# Editing a nanobody against a Moraxella helix-turn-helix protein

The target was a helix-turn-helix domain-containing protein from Moraxella.

Target sequence: MVFNAIMRIIMQAMQILRKLKAEYGINPTQVAKRTGITQSTVQRIYTGQTKDCRSSNYHKIKDLYEQTKTPSGN

Starting nanobody, numbered sequentially along the chain: EVQLQASGGGLVQAGGSLRLSCAASGRTFNILIMAWFRQAPGKEREFVTAILWKTGITSYTDSVKGRFTISRDNAKNTVYLEMNSLKPEDTAVYYCATITLDSDLFRDSEKGYNYWGQGTQVTVSS

Here is the predicted structure of the unmutated complex.
Amino acid sequence: MVFNAIMRIIMQAMQILRKLKAEYGINPTQVAKRTGITQSTVQRIYTGQTKDCRSSNYHKIKDLYEQTKTPSGN
Amino acid sequence: EVQLQASGGGLVQAGGSLRLSCAASGRTFNILIMAWFRQAPGKEREFVTAILWKTGITSYTDSVKGRFTISRDNAKNTVYLEMNSLKPEDTAVYYCATITLDSDLFRDSEKGYNYWGQGTQVTVSS
């Protein structure tokens, strides 16, 4: 699939948030606390209700997931 | 457990217009993206357009920009593809597909779509 850059980053962030909750029990509120992103922003990404996702927020969410997945070698 | 029903295909002269519909049923609350793909004879299936279900953000392949418009009616769980200025090159079977909460969203291919409708034939005569 060939998404434009905005749609791709939103979808990737949404997917990571779902994996954090489903695989590790880390819900959007806990993601917000651990990343410093506002809870409302994380919740909007999680539910697919955001029109944009800043690259910095994406990277914070991705970094949390990678750290959670491989805590000794991220 | 999402079912998709595509309709609205047909035969039209070059320069003409068609409107395709894709009605979703089942667990439609889980839908994240609705998209249209097409497959011409002897070619691989290709992405045409997609809409992010809850916000209306759209993406289009370059060859259809300015001619095709995707839209949604959330009350009817339906997306539409308005196709204008049709060319013989648009001749294909058109498929609607969805990405839901269970899909692998990191795939840059049709493999990220977990439910597919049956196709509807669009034929554009010269």
């Amino acid at each position: 699939m060939v998404f434009n850059a905005i749609m791709r980053i939103i979808m990737q962030a949404m997917q990571i948030l779902r994996k954090l909750k489903a695989e590790y029990g880390i819900n959007p509120t806990q993601v917000a606390k651990r990343t410093g992103i506002t809870q409302s922003t994380v919740q909007r990404i999680y539910t697919g209700q955001t029109k944009d996702c800043r690259s910095s927020n994406y990277h914070k969410i991705k970094d949390l997931y990678e750290q959670t997945k491989t805590p000794s070698g991220n | 457990e999402v079912q998709l029903q595509a309709s609205g295909g047909g035969l039209v002269q070059a320069g003409g217009s068609l409107r395709l519909s894709c009605a979703a049923s089942g667990r439609t609350f889980n839908i994240l993206i609705m998209a249209w793909f097409r497959q011409a004879p002897g070619k691989e299936r290709e992405f045409v357009t997609a809409i992010l279900w809850k916000t209306g953000i759209t993406s289009y392949t370059d060859s259809v920009k300015g001619r095709f418009t995707i839209s949604r009616d959330n009350a009817k769980n339906t997306v539409y593809l308005e196709m204008n200025s049709l060319k013989p090159e648009d001749t294909a079977v058109y498929y609607c597909a969805t990405i839901t909460l269970d899909s692998d969203l990191f795939r840059d291919s049709e493999k990220g779509y977990n439910y597919w409708g049956q196709g509807t034939q669009v034929t554009v005569s010269s």

All structures and changes in binding described here were predicted by computer, not measured.

## S59N, L101R and L105P

In the binder's CDR2, Ser59 hydrogen-bonded to the backbone of target Asn4 and lay against Met7. In CDR3, Leu101 grazed target Arg18, while Leu105 contacted Gln15 and bonded to it through its own backbone.

With all three replaced, the design came out ahead in the prediction and became the working design. The binder repositioned, with Asn59 against target Asn4 and Met7, and Pro105 against Arg18 and Lys19. The backbones of binder Arg101 and Thr100 bonded to target Arg18, while bonds to Thr47 and Asn4 were lost. Better anchoring of CDR3 may have helped, but no single edit could be credited.

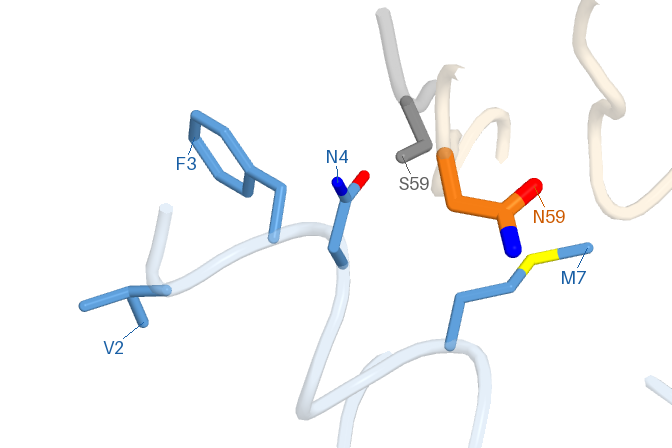
S59N is shown with the old side chain in gray, the new one in orange, and target Val2, Phe3, Asn4 and Met7 in blue. Throughout, dashed lines are the polar contacts of just the one model drawn; the discussion ignores those that don't recur across predictions.

## L52R and F106L

Binder Leu52 sat against target Met7, Ile10 and Gly48, and Phe106 against Lys19, Ala22 and Glu23.

The edited design was far less likely to bind, by the model, and was dropped. It could not be placed reliably on the target. Burying arginine's charge in a nonpolar patch was a plausible cause, although the smaller side chain at 106 may also have mattered.

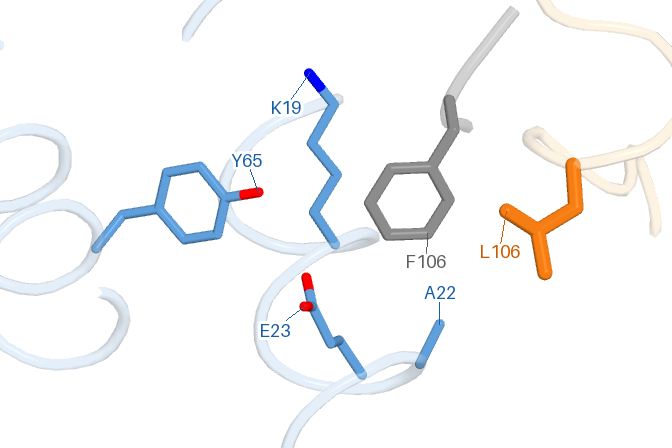
F106L, overlaid on the earlier design's pose, is shown with target Lys19, Ala22, Glu23 and Tyr65.

## K54R and S103G

Binder Lys54 rested on target Gln49, and Ser103 hydrogen-bonded to Arg18 through both backbone and side chain.

Predicted affinity was lower, so neither edit was kept. Arg54 touched target Gly48 as well as Gln49, but Gly103 retained only the backbone bond. Losing the hydroxyl, or loosening the loop with glycine, may have outweighed the added contact.

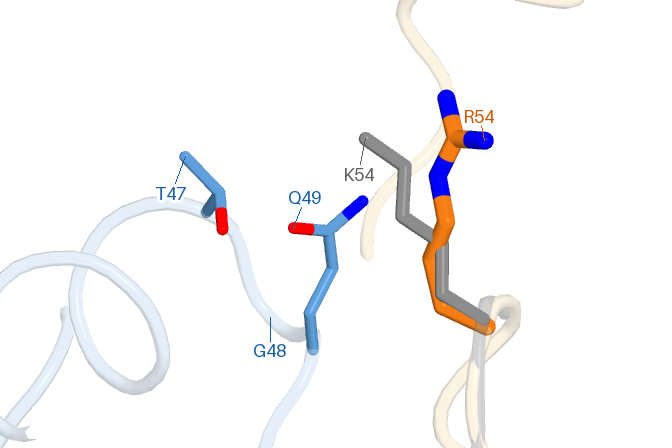
K54R is shown with target Thr47, Gly48 and Gln49.

## I57E

Binder Ile57, in CDR2, lay against target Met7 and Lys51.

The predicted effect of glutamate was strongly negative, and isoleucine stayed. No dependable complex emerged. Although an acid might have paired with the target lysine, the position probably needed a nonpolar surface to cover the methionine.

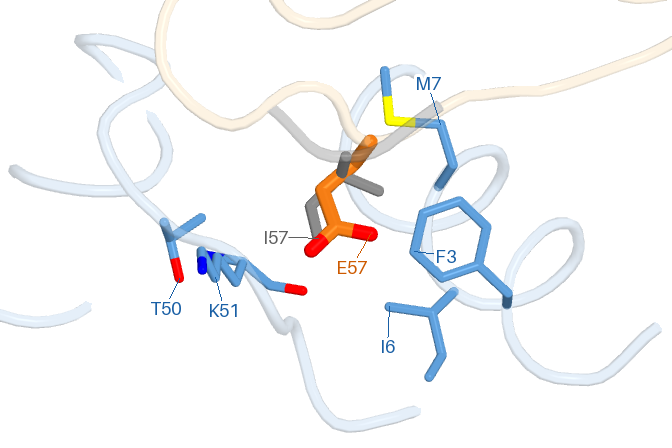
I57E is shown with target Phe3, Ile6, Met7, Thr50 and Lys51.

## L52M

Methionine replaced binder Leu52, the residue facing target Met7, Ile10 and Gly48.

This design was more likely to bind, by the model, and became the working design. Met52 kept the same partners. Elsewhere, binder Ala50 reached target Met7, Asn59 bonded to Asn4, and the Pro105 backbone bonded to Gln15. A flexible, unbranched side chain may have let the surrounding surfaces settle closer together.

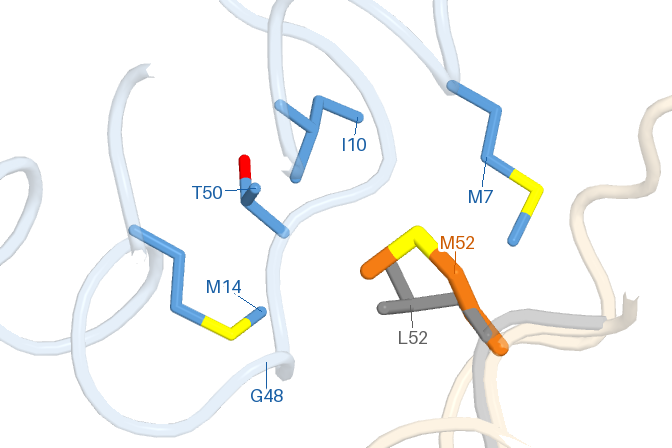
L52M is shown with target Met7, Ile10, Met14, Gly48 and Thr50.

## F106Y

This edit added a hydroxyl to binder Phe106, whose ring lay along target Lys19, Ala22 and Glu23.

The design came out far behind in the prediction and was set aside. Tyr106 hydrogen-bonded to target Glu23 and the Lys19 backbone but left Ala22. Binder Leu32, Ala50 and Pro105 also lost contacts with target Arg18, Met7 and Gln15, respectively. The new bonds apparently came at the expense of the wider fit.

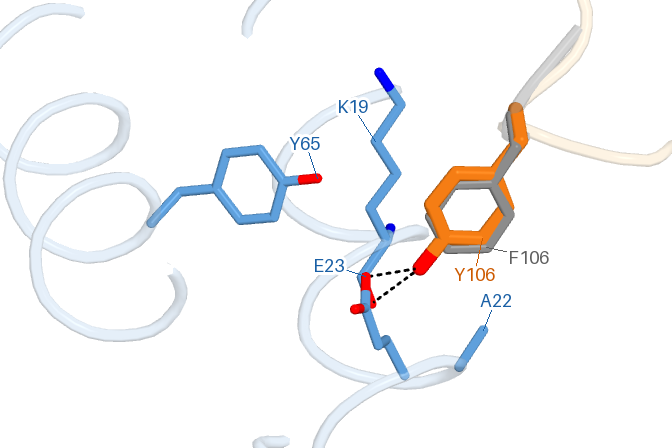
F106Y is shown with target Lys19, Ala22, Glu23 and Tyr65.

## M52S

Binder Met52, which covered target Met7, Ile10 and Gly48, was shortened to serine.

Predicted affinity was much lower, and methionine was retained. The model found no convincing placement, probably because a small polar residue left the hydrophobic patch unfilled.

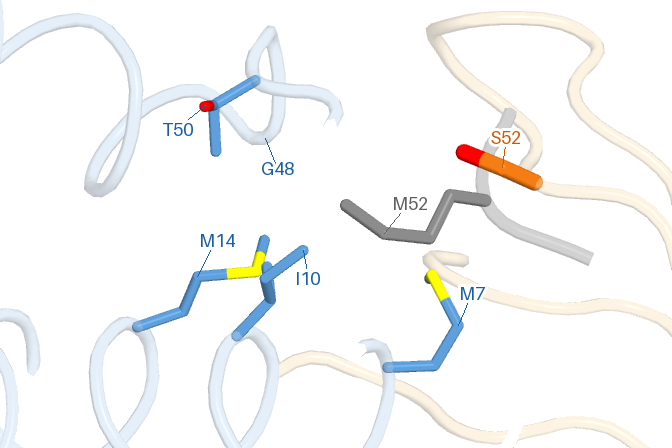
M52S is shown with target Met7, Ile10, Met14, Gly48 and Thr50.

## M52F

Phenylalanine was then tried in place of binder Met52, against the same target patch.

The predicted effect was strongly negative, so the working design stood. Phe52 kept those partners and added target Met11, yet the contacts that binder Ala50, Asn59 and Pro105 had gained with L52M disappeared. The rigid ring may have propped the surfaces apart, suggesting that shape mattered as well as hydrophobicity.

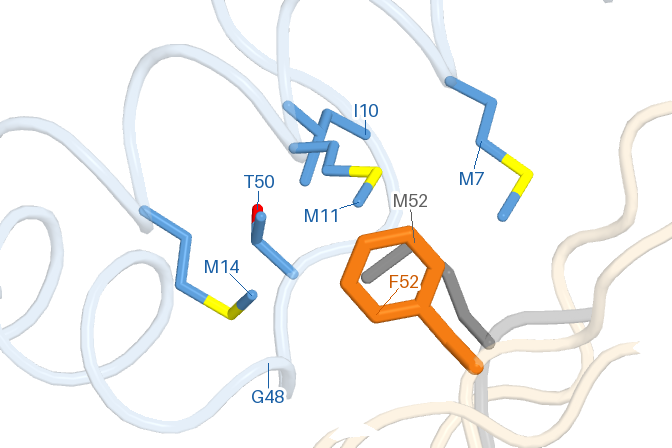
M52F is shown with target Met7, Ile10, Met11, Met14, Gly48 and Thr50.

## M52L, I57R and T100S

Binder Met52 and Ile57 both touched target Met7, and the Thr100 backbone bonded to Arg18.

This combination fell far behind in the prediction and was discarded, with no trustworthy binding geometry. Leu52 had been tolerated earlier, so suspicion fell mainly on Arg57, which would bring positive charge beside target Met7 and Lys51. That edit was not tested alone, however.

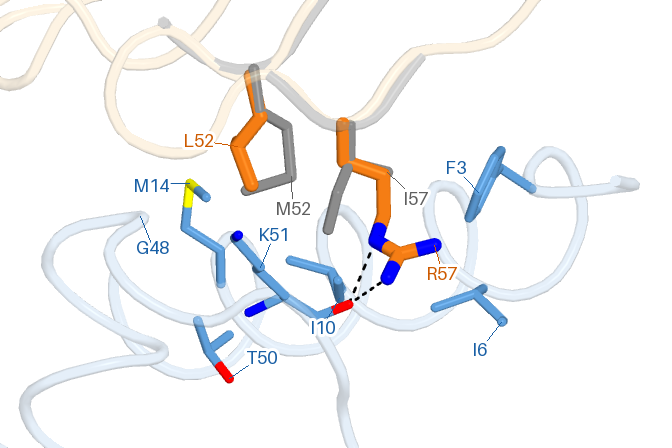
M52L and I57R are shown with target Phe3, Ile6, Ile10, Met14, Gly48, Thr50 and Lys51.

## T55S, T58I and N59W

In CDR2, binder Thr55 lay along target Gln49, Thr50 and Lys51. Thr58 only brushed target Asn4 and Met7, while Asn59 contacted both and bonded to Asn4.

By the model, binding became much less likely, and the edits were rejected. The complex was too uncertain to interpret. Tryptophan may have crowded the site, though either other edit could have contributed.

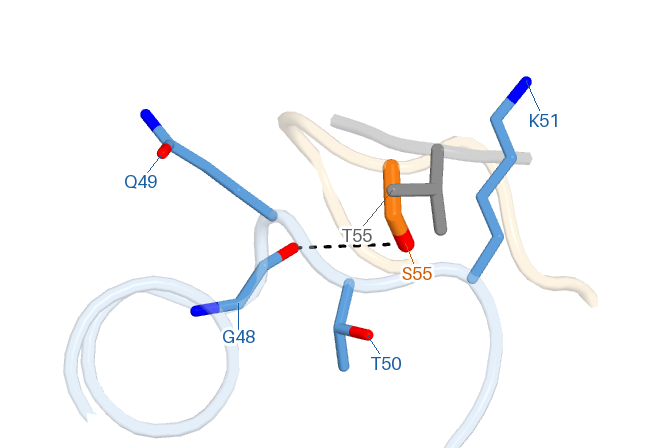
T55S is shown with target Gly48, Gln49, Thr50 and Lys51.

## T58V, S103V and D108I

Three polar binder residues became nonpolar: Thr58, at the fringe of target Asn4 and Met7; Ser103, bonded to Arg18; and Asp108, bonded to Gln15.

Predicted affinity was far lower, and the working design was unchanged. The binder moved, bringing Ile108, Ile33 and Ile99 against target Phe3. The backbones of Val58 and Val103 bonded to target Asn4 and Gln15, respectively. These gains apparently did not offset the lost side-chain bonds and lost packing at target Arg18, Met7 and Gly48.

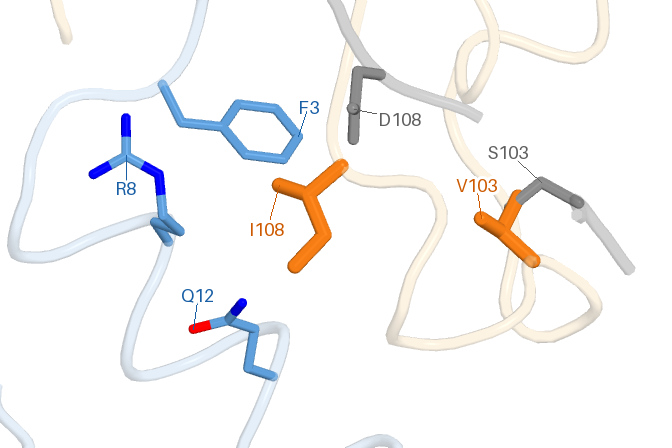
D108I and S103V are shown with target Phe3, Arg8 and Gln12, with the old binder overlaid on the new pose.

## I99Y, R107G and D108F

In CDR3, binder Ile99 lightly touched target Met11 and Arg18. Arg107 skimmed target Gln15, to which Asp108 hydrogen-bonded.

The predicted effect was large and negative, so none was adopted. Tyr99 bonded to target Arg18, the Gly107 backbone bonded to Gln15, and Phe108 met Met11 and Gln15. However, binder Leu32 left target Met14 and Arg18, and Asn59 lost its bond to Asn4. The added rings may have displaced neighboring loops.

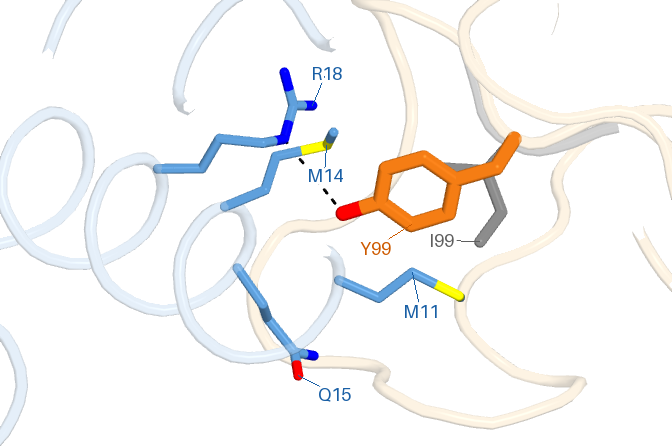
I99Y is shown with target Met11, Met14, Gln15 and Arg18.

## T58N, N59K and I99A

Binder Thr58 and Ile99 made only marginal contacts, whereas Asn59 bonded to target Asn4 and touched Met7.

The design came out well behind in the prediction and went no further. Without a reliable complex, the cause was unclear. Lysine may have fitted poorly at 59, or alanine may have removed support for CDR3.

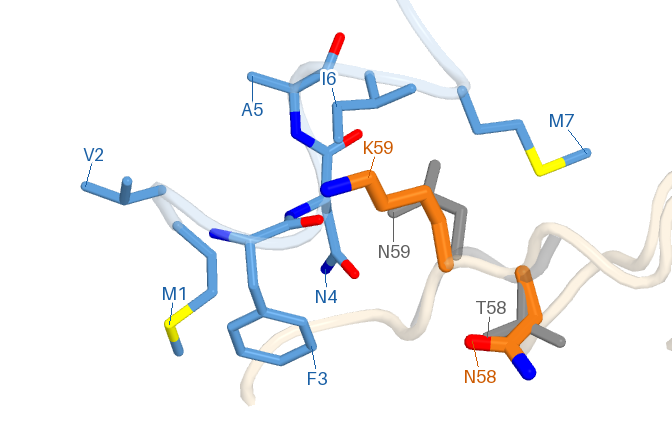
N59K and T58N, overlaid on the earlier design's pose, are shown with target Met1 through Met7.

## T55I and I99R

Binder Thr55 followed the target loop from Gln49 to Lys51, and Ile99 sat at the edge of Met11 and Arg18.

The result was far less likely to bind, by the model, and was abandoned. No well-defined arrangement was found. Arg99 might have been repelled by target Arg18, or Ile55 might have suited the polar loop poorly.

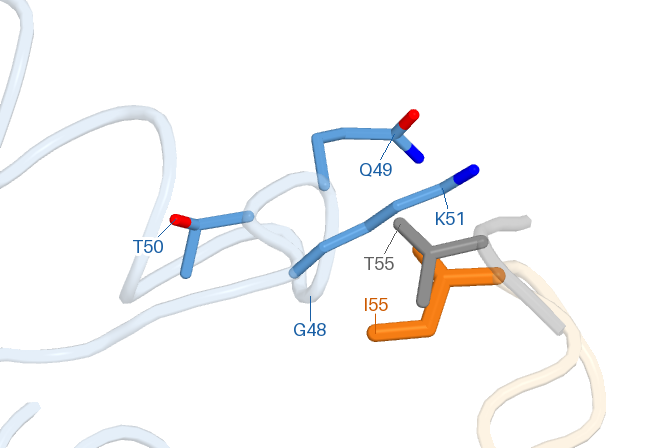
T55I is shown with target Gly48, Gln49, Thr50 and Lys51.

## R107Q and Y113F

Both CDR3 residues were peripheral, with binder Arg107 just reaching target Gln15 and Tyr113 just reaching Met11.

Predicted affinity was higher, and this became the working design. The binder reoriented so that Phe113 and framework residues Phe37 and Phe47 gathered around target Val2. Binder Ile33 met target Phe3, which Gln107 grazed. Some packing at target Arg18, Met7 and Gly48 was given up. Removing a charge and a hydroxyl may have favored burial of the target's nonpolar N-terminus, though the two effects could not be separated.

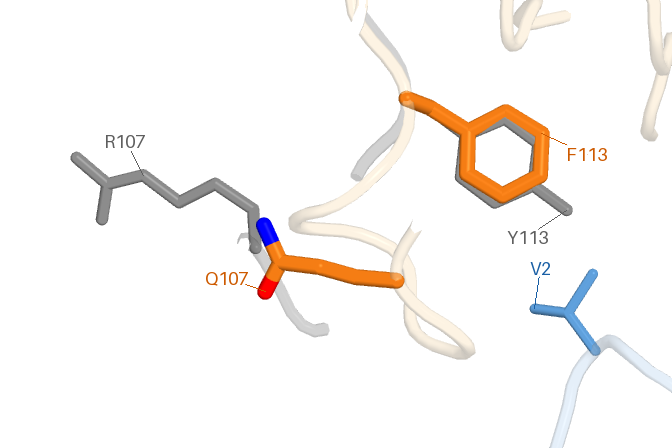
Y113F and R107Q are shown with target Val2, with the old binder overlaid on the new pose.

## N59L

Binder Asn59 now hydrogen-bonded to the backbone of target Val2 and lay against Asn4.

Leucine had a strongly negative predicted effect and was not kept. It contacted target Asn4 and Met7, and the binder slid, recovering earlier contacts with Arg18 and Gly48 but losing packing around Val2 and Phe3. The asparagine's bond had probably helped hold the target's N-terminus in place.

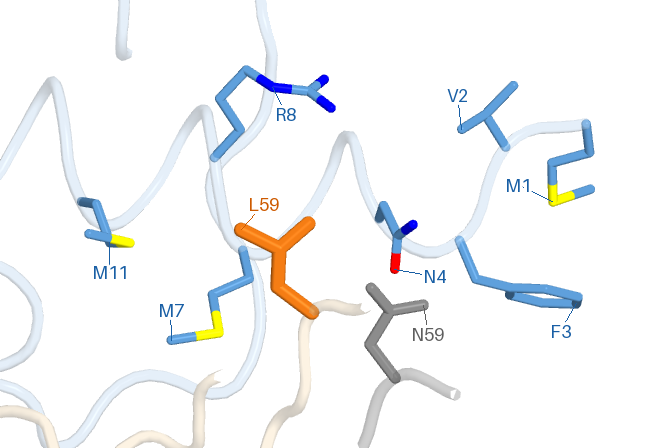
N59L is shown with target Met1, Val2, Phe3, Asn4, Met7, Arg8 and Met11.

## I57D

Binder Ile57 still spanned target Met7 and Lys51.

With aspartate, predicted affinity was much lower, so isoleucine remained. Asp57 touched target Lys51 but no longer Met7. Binder Phe37, Lys54 and Asp104 also lost contacts with target Val2, Thr47 and Gln15, respectively. As with glutamate, charge seemed a poor substitute for nonpolar packing.

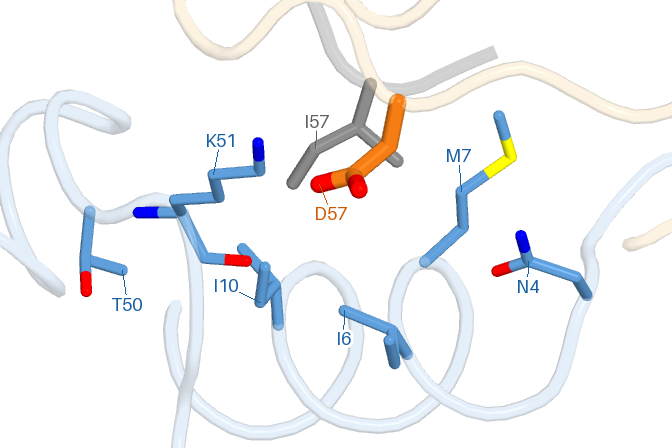
I57D is shown with target Asn4, Ile6, Met7, Ile10, Thr50 and Lys51.

## T55N, D104E and F106L

Binder Thr55 lay along target Gln49 to Lys51, and Asp104 bonded to Gln15. Phe106 now covered target Met11, Met14, Gln15 and Arg18, its backbone also bonding to Gln15.

The design came out behind in the prediction and was not carried forward. Asn55 bonded to the target Thr50 backbone, Glu104 formed a salt bridge with Arg18, and Leu106 moved to Phe3, Met11 and Gln12. Binder Lys54 and Ser103 lost their bonds to target Thr47 and Arg18. The new polar pairs apparently could not repay these losses and the ring's removal.

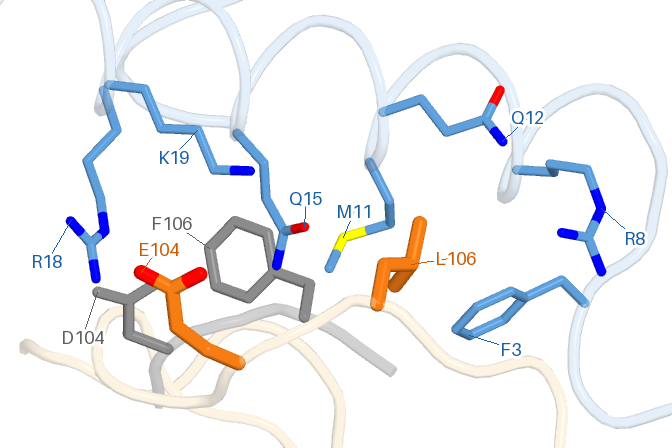
F106L and D104E are shown with target Phe3, Arg8, Met11, Gln12, Gln15, Arg18 and Lys19.

## The resulting design

The best design carried L52M, S59N, L101R, L105P, R107Q and Y113F. It came out far ahead of the starting nanobody in the prediction, and its interface was modelled with confidence.

Final sequence: EVQLQASGGGLVQAGGSLRLSCAASGRTFNILIMAWFRQAPGKEREFVTAIMWKTGITNYTDSVKGRFTISRDNAKNTVYLEMNSLKPEDTAVYYCATITRDSDPFQDSEKGFNYWGQGTQVTVSS

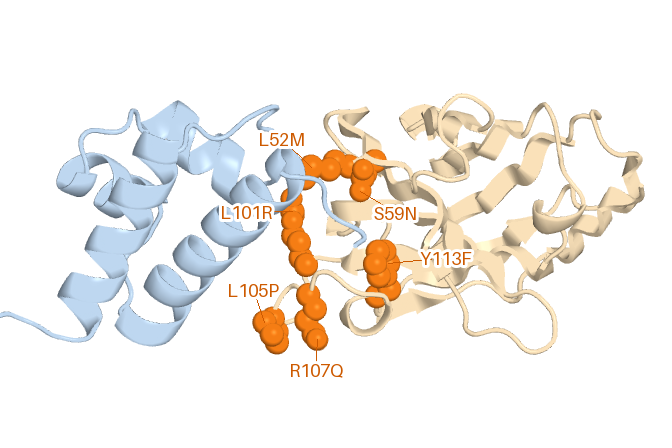
The whole final complex is shown with the target in pale blue, the binder in pale orange and the changed side chains as orange spheres.

## What this target wants from a binder

The predictions favored nonpolar cover for the target's helical face of Met7, Ile10, Met11 and Met14, supplied by binder Leu32, Ile33, Met52, Ile57 and Phe106. They also favored enclosing target Val2 with binder Phe37, Phe47 and Phe113, and Phe3 with Ile33 and Ile99.

Polar contacts bordered this core. Binder Asn59 held the target Val2 backbone, and Asp108 bonded to the N-terminal backbone and paired with Arg8. Binder Asp104 engaged target Gln15, the Arg101 and Ser103 backbones held Arg18, and Lys54 and Thr55 met the stretch from Thr47 to Lys51.

Single edits gave the firmest guidance. At binder position 52, the predictions preferred flexible methionine to leucine and strongly disfavored serine or phenylalanine. They favored isoleucine over acids at 57, asparagine over leucine at 59, and phenylalanine over tyrosine at 106. More broadly, they argued against placing charge on the hydrophobic face, or gaining a local contact at the cost of the surrounding fit.